Researcher: What stands out at this site is a phenylalanine on a target strand, because five of the binder's side chains share it. The target is a DUF6916 family protein from Undibacterium, perhaps one domain of it, and the binder is a nanobody. Numbers run sequentially along each chain.
Target: MLTMTLPTHPIFLTCINHIFQVQAAANNPIALKLTSVSELRESPASSPTHPIAHFSLIFESDQQEALPQQIYRFDNPTTGLFDMFIVPIGPDPVSRQMRYQAIFN
Starting nanobody: QVQLQESGGGLVQAGGSLRLSCAASGYTGSFYFMGWYRQAPGKEREFVAAINVGGSANYADSVKGRFTISRDNAKNTVYLQMNSLKPEDTAVYYCAAVDLSGGQYFYWGQGTQVTVSS

Predicted structure:
Amino acid sequence: MLTMTLPTHPIFLTCINHIFQVQAAANNPIALKLTSVSELRESPASSPTHPIAHFSLIFESDQQEALPQQIYRFDNPTTGLFDMFIVPIGPDPVSRQMRYQAIFN
Amino acid sequence: QVQLQESGGGLVQAGGSLRLSCAASGYTGSFYFMGWYRQAPGKEREFVAAINVGGSANYADSVKGRFTISRDNAKNTVYLQMNSLKPEDTAVYYCAAVDLSGGQYFYWGQGTQVTVSS
Repeated sequence: MLTMTLPTHPIFLTCINHIFQVQAAANNPIALKLTSVSELRESPASSPTHPIAHFSLIFESDQQEALPQQIYRFDNPTTGLFDMFIVPIGPDPVSRQMRYQAIFN
Repeated sequence: QVQLQESGGGLVQAGGSLRLSCAASGYTGSFYFMGWYRQAPGKEREFVAAINVGGSANYADSVKGRFTISRDNAKNTVYLQMNSLKPEDTAVYYCAAVDLSGGQYFYWGQGTQVTVSS
């Protein structure tokens, strides 16, 4: 199991429109573009002893086949390698690109 | 400290069935995602099946139609029903969980051996 540290919310903000290479189950990595970083909000489940910051990321892909919900290894020149859980949320109605969401509660 | 413990592995004849369980301890919430990976000798670890808190499941192509994943959110427990087992399913099966509270945190079990004899 990989123990890489996830990038922080401010780091993701600097990576909007950047390409991340994502290791899929097949041999070829898939390029995902980070298109949206939501505002950082306090989670309803947050407490003084366990603060929970809430935000989400949207990625888009030109690939026709959707990646299933899974932990994937991401690579980007700014962030380096990290593992992140994403789910497919369906193609964008305008661009038709497949969209994926990463949730940080 | 969060720990995942697998159970239900063992030796079974081809065509048989096994049911794996994975129970979490040291965690009071619900994991967003729980799933199973497996690793055969000399091979890389591969995804088998996963299920999210809402009950949406996905499977590797090699197990679709034979394996069924389910979960009990109140117990933080995930199950893998494995039917029509093949010698190619022989591997150590690892439980994985994703906690989204305050970020994304990943947890892995120690693994349980499944051996399918011809």
How does the binder meet that residue?

Modeller: It is F85, and the binder's Y32, F33, V98, Q104 and F106 all pack on it. Beside it, the target's Q69 and Q70 meet F33 and N58, while its N105 pairs backbone to backbone with the binder's L100 and G102. Poses and outcomes alike are computed here, so experiments could disagree.

Researcher: The first variant joins Y32H, F33S and N58P. The two aromatics lie on F85, and N58 hydrogen-bonds to Q69. Which direction does binding move?

Modeller: Nowhere; predicted binding stays flat, and the starting design remains the current lead. H32 only grazes Q69, S33 keeps F85 but drops both glutamines, and P58 keeps P68 without the hydrogen bonds. Elsewhere, the binder's R45 gains a salt bridge with the target's D83, and Y37 packs on I71. Those gains may offset the losses.

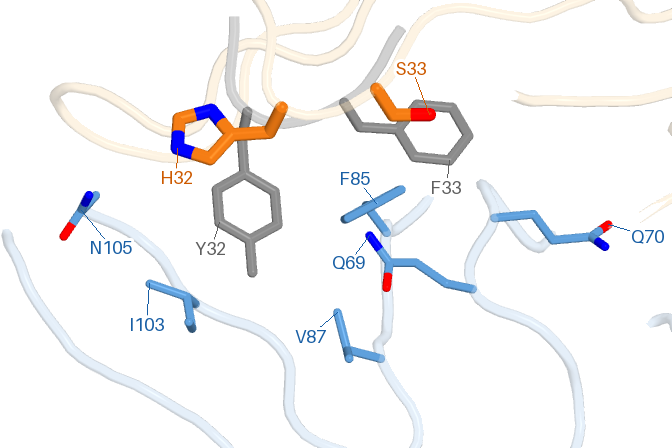
Close-up of Y32H and F33S, with old side chains gray, new ones orange, and the target's Q69, Q70 and F85 among the residues in blue. Only one of the repeated predictions is pictured each time, with dashes for its possible hydrogen bonds; some don't hold up in repeat predictions, and the text doesn't count them.

Researcher: Next, F33Y, N58D and F106I together. F106 covers the target's I71, D83, M84 and F85. What's the binding verdict?

Modeller: Favorable: far stronger predicted binding, so this variant becomes the current lead. Y33 keeps Q70 and F85 and adds I71. D58 merely brushes P68, and I106 gives up F85 while holding I71, D83 and M84. The R45 salt bridge and Y37 contact appear here too, but they also appeared in the flat variant, so they can't explain the gain alone. Y94 newly packs on the target's M1. Which substitution matters most is unresolved.

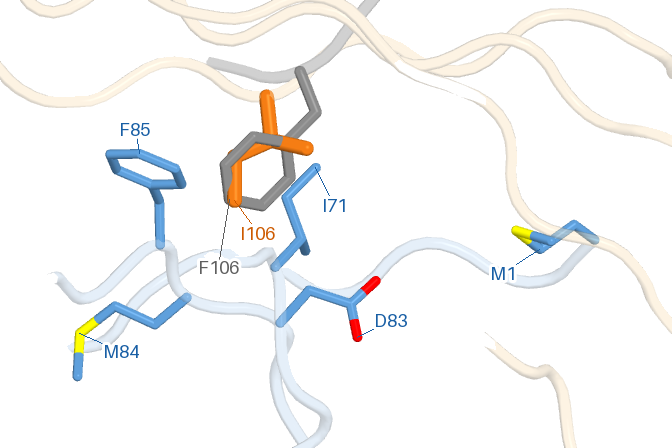
Close-up of F106I beside the target's I71, D83, M84 and F85.

Researcher: On that lead, take A96Y, G102V and G103R. Both glycines now pair through their backbones with the target's N105. I'm curious whether this variant leaves the target bound more firmly than the current lead does.

Modeller: No, far less firmly, by prediction; the lead stands. The model finds no pose it can trust, so there are no new contacts to read. Three small residues become larger ones at once, and crowding is a reasonable inference, but the blame can't be divided.

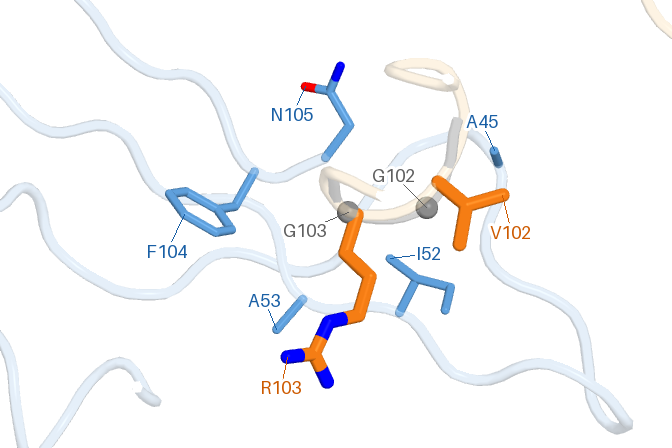
Close-up of G102V and G103R near the target's A53, F104 and N105.

Researcher: Y32G with G103L removes an aromatic from F85 and adds bulk beside N105. Is that an improvement or a regression over the current lead?

Modeller: A regression, and a large one in the predictions, so the lead is kept. G32 has no lasting contact. L103 packs on the target's F55 and F104 but loses its backbone pairing with N105, and Q104 loses a hydrogen bond to the backbone of I103. The new greasy contacts probably don't repay those losses.

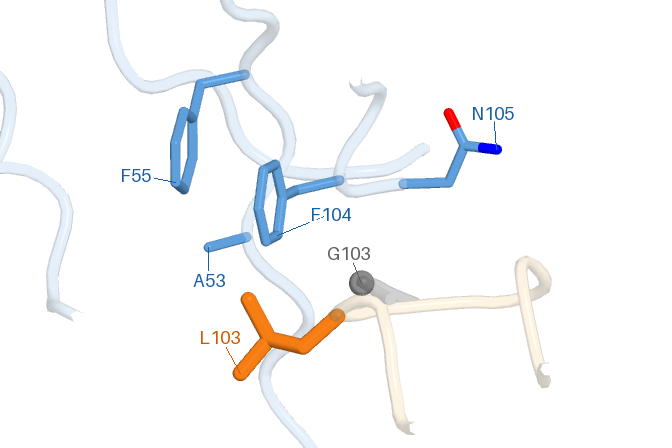
Close-up of G103L near the target's F55, F104 and N105.

Researcher: Can I order G103D plus I106T without worrying about losing binding? One puts an acid beside N105, the other a smaller, more polar side chain on I71, D83 and M84.

Modeller: No, binding likely drops, and by a lot; the lead is unchanged. D103 actually gains contacts, including a hydrogen bond to the target's H54. But G102 loses its pairing with N105, Q104 lets go of L6 and F104, and T106 keeps only I71. I infer that the new polar contact doesn't make up for the lost packing and pairing.

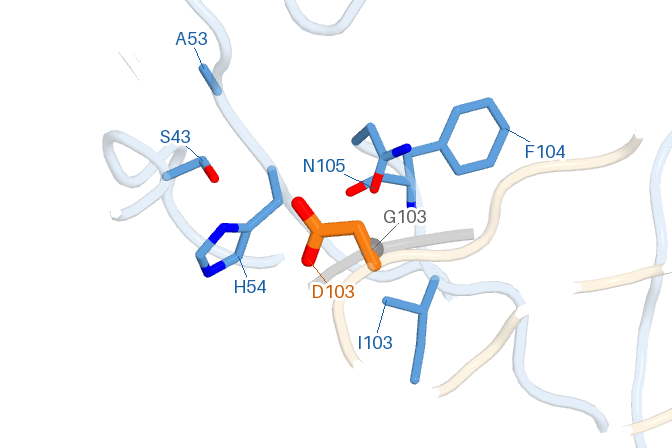
Close-up of G103D, the old binder laid onto the new pose, with the target's H54, I103 and N105.

Researcher: Characterise the binding outcome of A96N, G103Y and I106V. The last is a mild trim, the other two less so.

Modeller: Badly impaired binding, as predicted, and the lead holds. Again no reliable pose emerges, so the contacts don't explain it. Tyrosine is far bulkier than glycine, which makes G103Y a suspect, but nothing here isolates it from the other two.

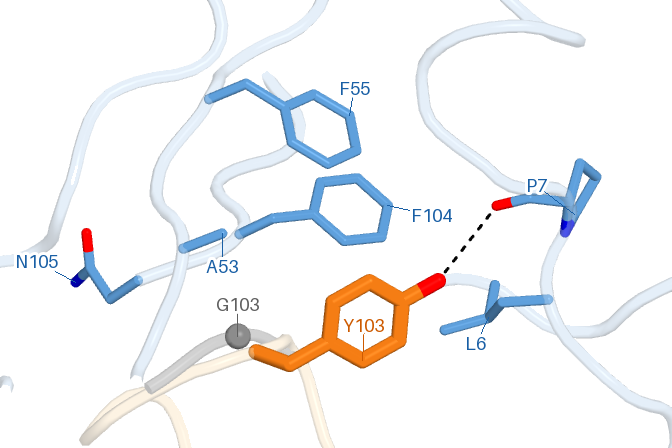
Close-up of G103Y near the target's F55, F104 and N105.

Researcher: Y33G, V98F and L100I: an aromatic goes, another arrives where V98 packs on I71 and F85, and L100 changes shape. Which direction does binding move?

Modeller: Sharply downward in the predictions; the lead stays. The binder settles in a different pose. G33 has no lasting contact, F98 packs on N105 instead of I71 and F85, and I100 only grazes H50. The larger ring at 98 may not fit the original arrangement.

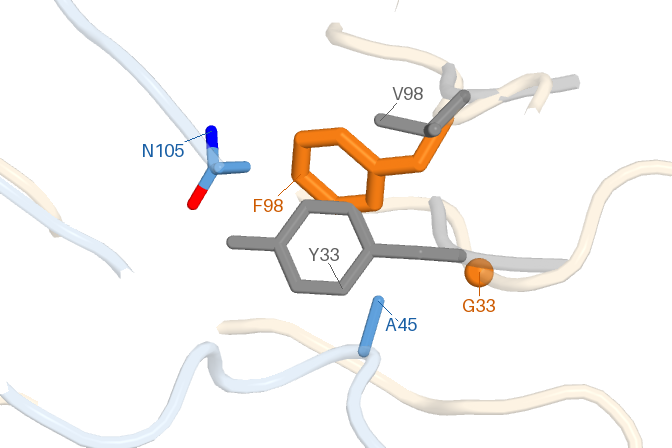
Close-up of Y33G and V98F, the old binder laid onto the new pose, with the target's A45 and N105.

Researcher: What's the binding verdict on Y32L, G102L and Q104I? Q104 both packs on F85 and hydrogen-bonds to the backbones of F85 and I103.

Modeller: Unfavorable: far weaker predicted binding, with no change of lead. L32 still packs on F85. L102 moves onto the target's I52 and loses the N105 pairing. I104 keeps F85 and pairs by backbone with I103, but its side chain can't hydrogen-bond, a likely part of the cost.

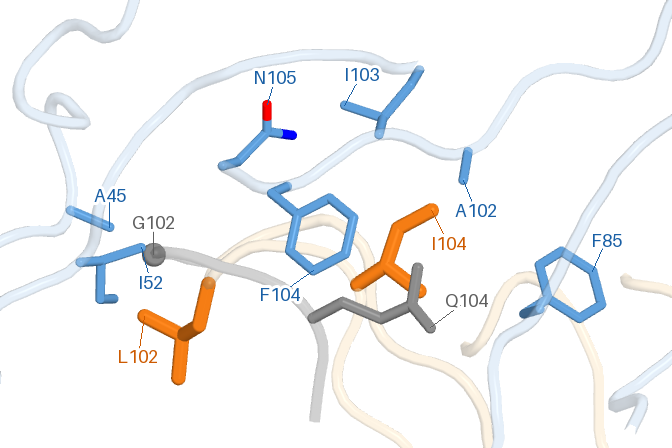
Close-up of G102L and Q104I near the target's I52, F85, I103 and N105.

Researcher: L100T, G102K and I106T bring in two threonines and a positive charge. I'd like to know whether the target is held more firmly than by the current lead.

Modeller: No, much less firmly, the model expects, so the lead remains. T100 makes a backbone hydrogen bond to N105, but K102 packs on I52 in place of its own pairing there. T106 keeps I71 and loses D83 and M84, plausibly because it is smaller and more polar than isoleucine.

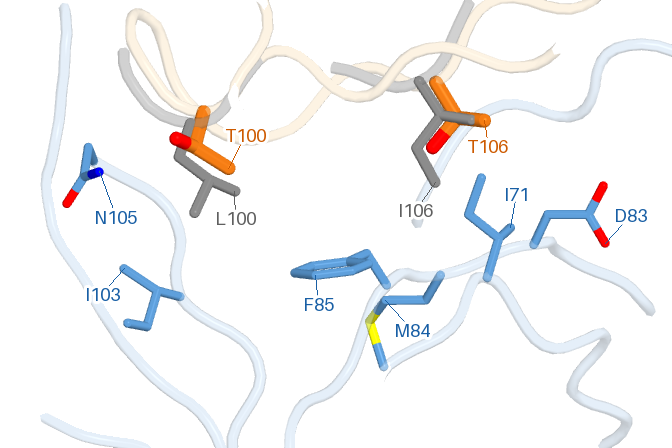
Close-up of L100T and I106T near the target's I71, D83, M84 and N105.

Researcher: Now S101Q, G103F and Q104H. Is this variant an improvement or a regression?

Modeller: A regression: predicted binding is plainly worse, and the lead is retained. H104 loses every lasting contact Q104 had, F103 packs on I52, and Q101 only skims S43 and A45. Both glycine pairings with N105 vanish, as does the hydrogen bond from the binder's W108 to D83. Losing so many polar links probably outweighs one new aromatic contact.

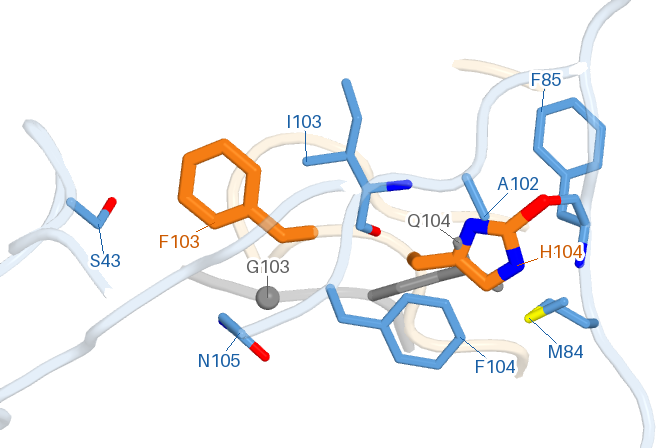
Close-up of G103F and Q104H near the target's F85, I103, F104 and N105.

Researcher: Can I order Y33L, G103E and I106Y without losing binding?

Modeller: No, a large drop is predicted; the lead is untouched. There is no dependable pose, so no contact can be blamed. The variant swaps an aromatic for an aliphatic at 33, does the reverse at 106, and adds a charge at 103, and their effects can't be separated.

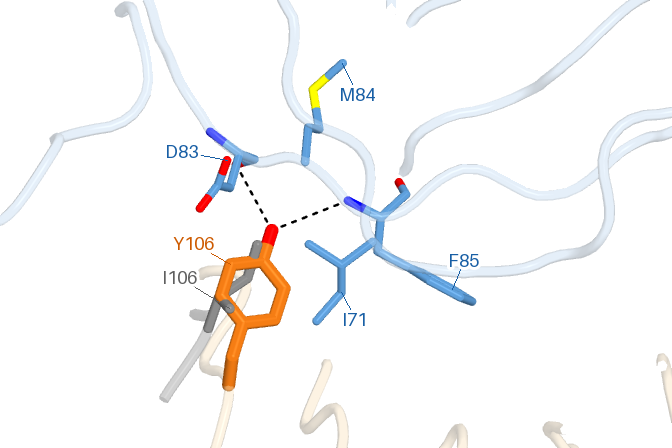
Close-up of I106Y near the target's I71, D83, M84 and F85.

Researcher: Characterise the outcome of D58N with G103K. D58 barely reaches P68 in the lead.

Modeller: Strongly impaired binding, according to the predictions, and the lead survives. N58 loses even that slight touch. K103 packs on N105 but gives up the backbone pairing, G102 keeps only a single backbone hydrogen bond there, and Q104 loses L6 and F104. With so little at stake at 58, G103K looks the likelier cause, though that is inference.

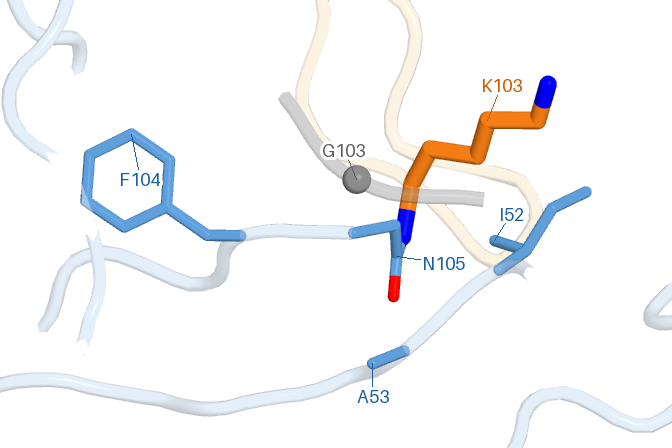
Close-up of G103K near the target's I52, F104 and N105.

Researcher: N52Q, D58Y and G103R: which way does binding go?

Modeller: Far downward, by prediction, so the lead carries on. Q52 gains a hydrogen bond to the target's Q69, which N52 barely touched, and Y58 grazes Q69 too. R103 loses its pairing with N105, while Y94 and W108 both come off M1. One added hydrogen bond evidently doesn't rescue the combination.

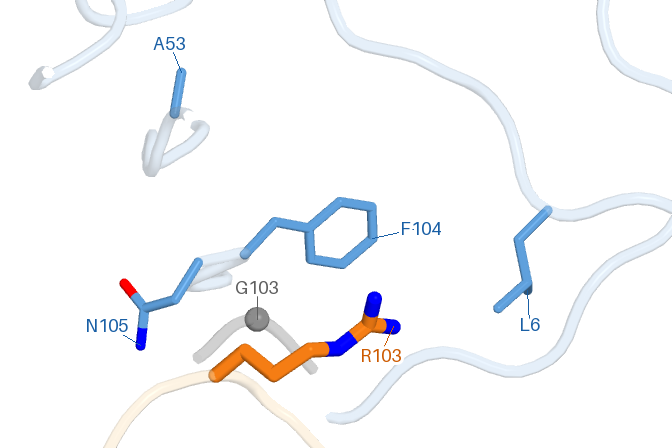
Close-up of G103R near the target's L6, F104 and N105.

Researcher: Y33G and L100I return, this time with V98 intact. What's the verdict?

Modeller: Unfavorable: weaker predicted binding, but a smaller drop than when V98F was included. The lead is kept. I100 packs well on I103 and N105, yet G33 only skims F85, and R45 loses its salt bridge with D83. The comparison suggests V98F does harm of its own, while the missing aromatic at 33 is a plausible cost here.

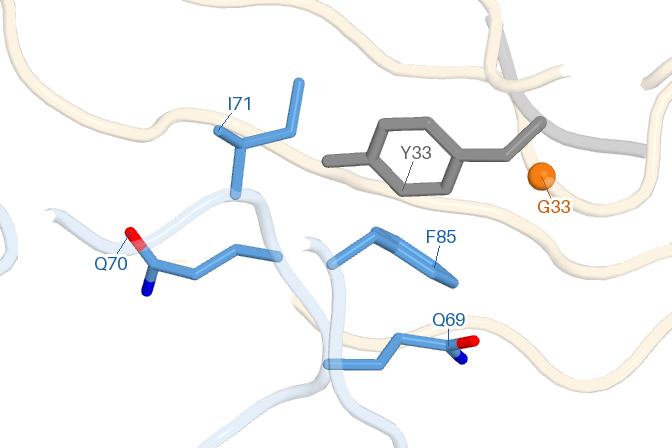
Close-up of Y33G near the target's Q70, I71 and F85.

Researcher: Does L100T, S101E and G102I bind more firmly than the current lead?

Modeller: No, far less firmly in the model, and the lead stays put. T100 packs on F85 and hydrogen-bonds to N105 through its backbone, and E101 still only brushes N105. I102 shifts to A45 without its former pairing, and W108 loses D83. The bulkier side chain at 102 may be what disturbs that pairing.

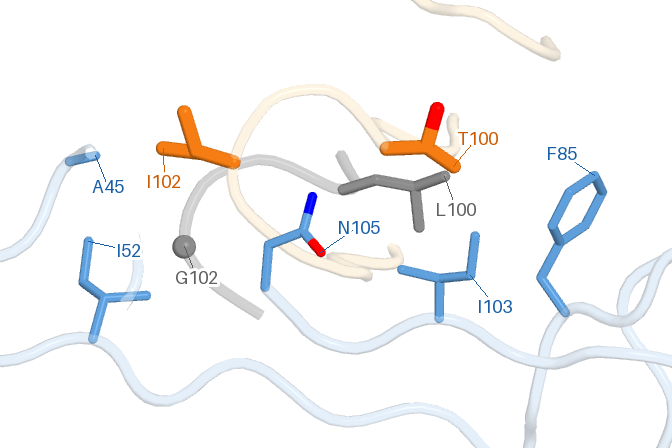
Close-up of L100T and G102I near the target's A45, F85 and N105.

Researcher: S101G with I106F brings back the starting phenylalanine. Improvement or regression?

Modeller: A regression, and a large predicted one; the lead holds. F106 regains F85 and keeps I71, D83 and M84. Yet Y37 leaves I71, R45 loses its salt bridge with D83, and Y94 leaves M1. The larger ring may cost the neighbors their contacts, though S101G came along too.

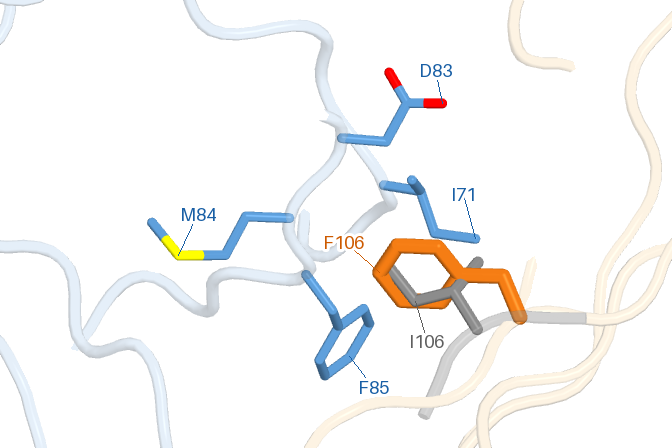
Close-up of I106F near the target's I71, D83, M84 and F85.

Researcher: Can I order N52D with Y105H safely? N52 barely touches Q69, and Y105 has no lasting contact.

Modeller: Yes, binding should improve, plainly though not dramatically, and this variant becomes the current lead. D52 hydrogen-bonds to Q69, while H105 touches nothing lasting. The new bond is a plausible reason, but Q52 made one as well in a losing combination, so it is no guarantee.

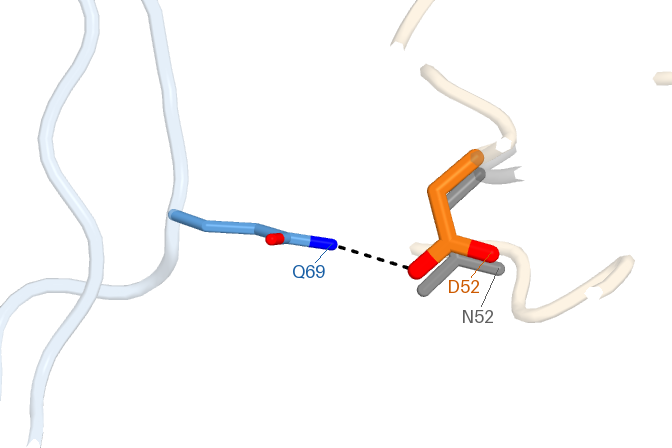
Close-up of N52D beside the target's Q69.

Researcher: Which design ends up best, and what does this target want from a binder?

Modeller: That last variant is the overall best, predicted to bind far better than the start.
Final nanobody: QVQLQESGGGLVQAGGSLRLSCAASGYTGSFYYMGWYRQAPGKEREFVAAIDVGGSADYADSVKGRFTISRDNAKNTVYLQMNSLKPEDTAVYYCAAVDLSGGQHIYWGQGTQVTVSS

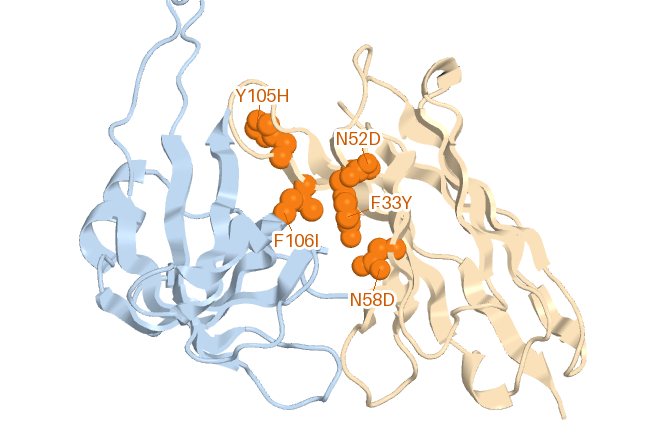
The whole final complex, target pale blue and binder pale orange, with side chains that differ from the start as orange spheres.

Modeller: The predictions favor a tyrosine at binder position 33 across Q70, I71 and F85, with Y32 also on F85, although losing both aromatics was tolerated in the starting design. They favor a compact valine at 98 and isoleucine at 106; valine, threonine, tyrosine and phenylalanine at 106 all sat in losing variants, never alone. Q104 suits its spot by combining packing with hydrogen bonds to the target's backbone.

Keep glycine at 102 and 103, where the backbone pairs with N105: every replacement, whether bulky, greasy or charged, came in a losing variant, though always with company. Aspartate at 52 is favored for reaching Q69, while 58 seems to carry little. R45 facing D83 and W108 near M1 and D83 are worth preserving. Above all, avoid trading backbone pairing for new side-chain contacts, since no variant that did so came out ahead.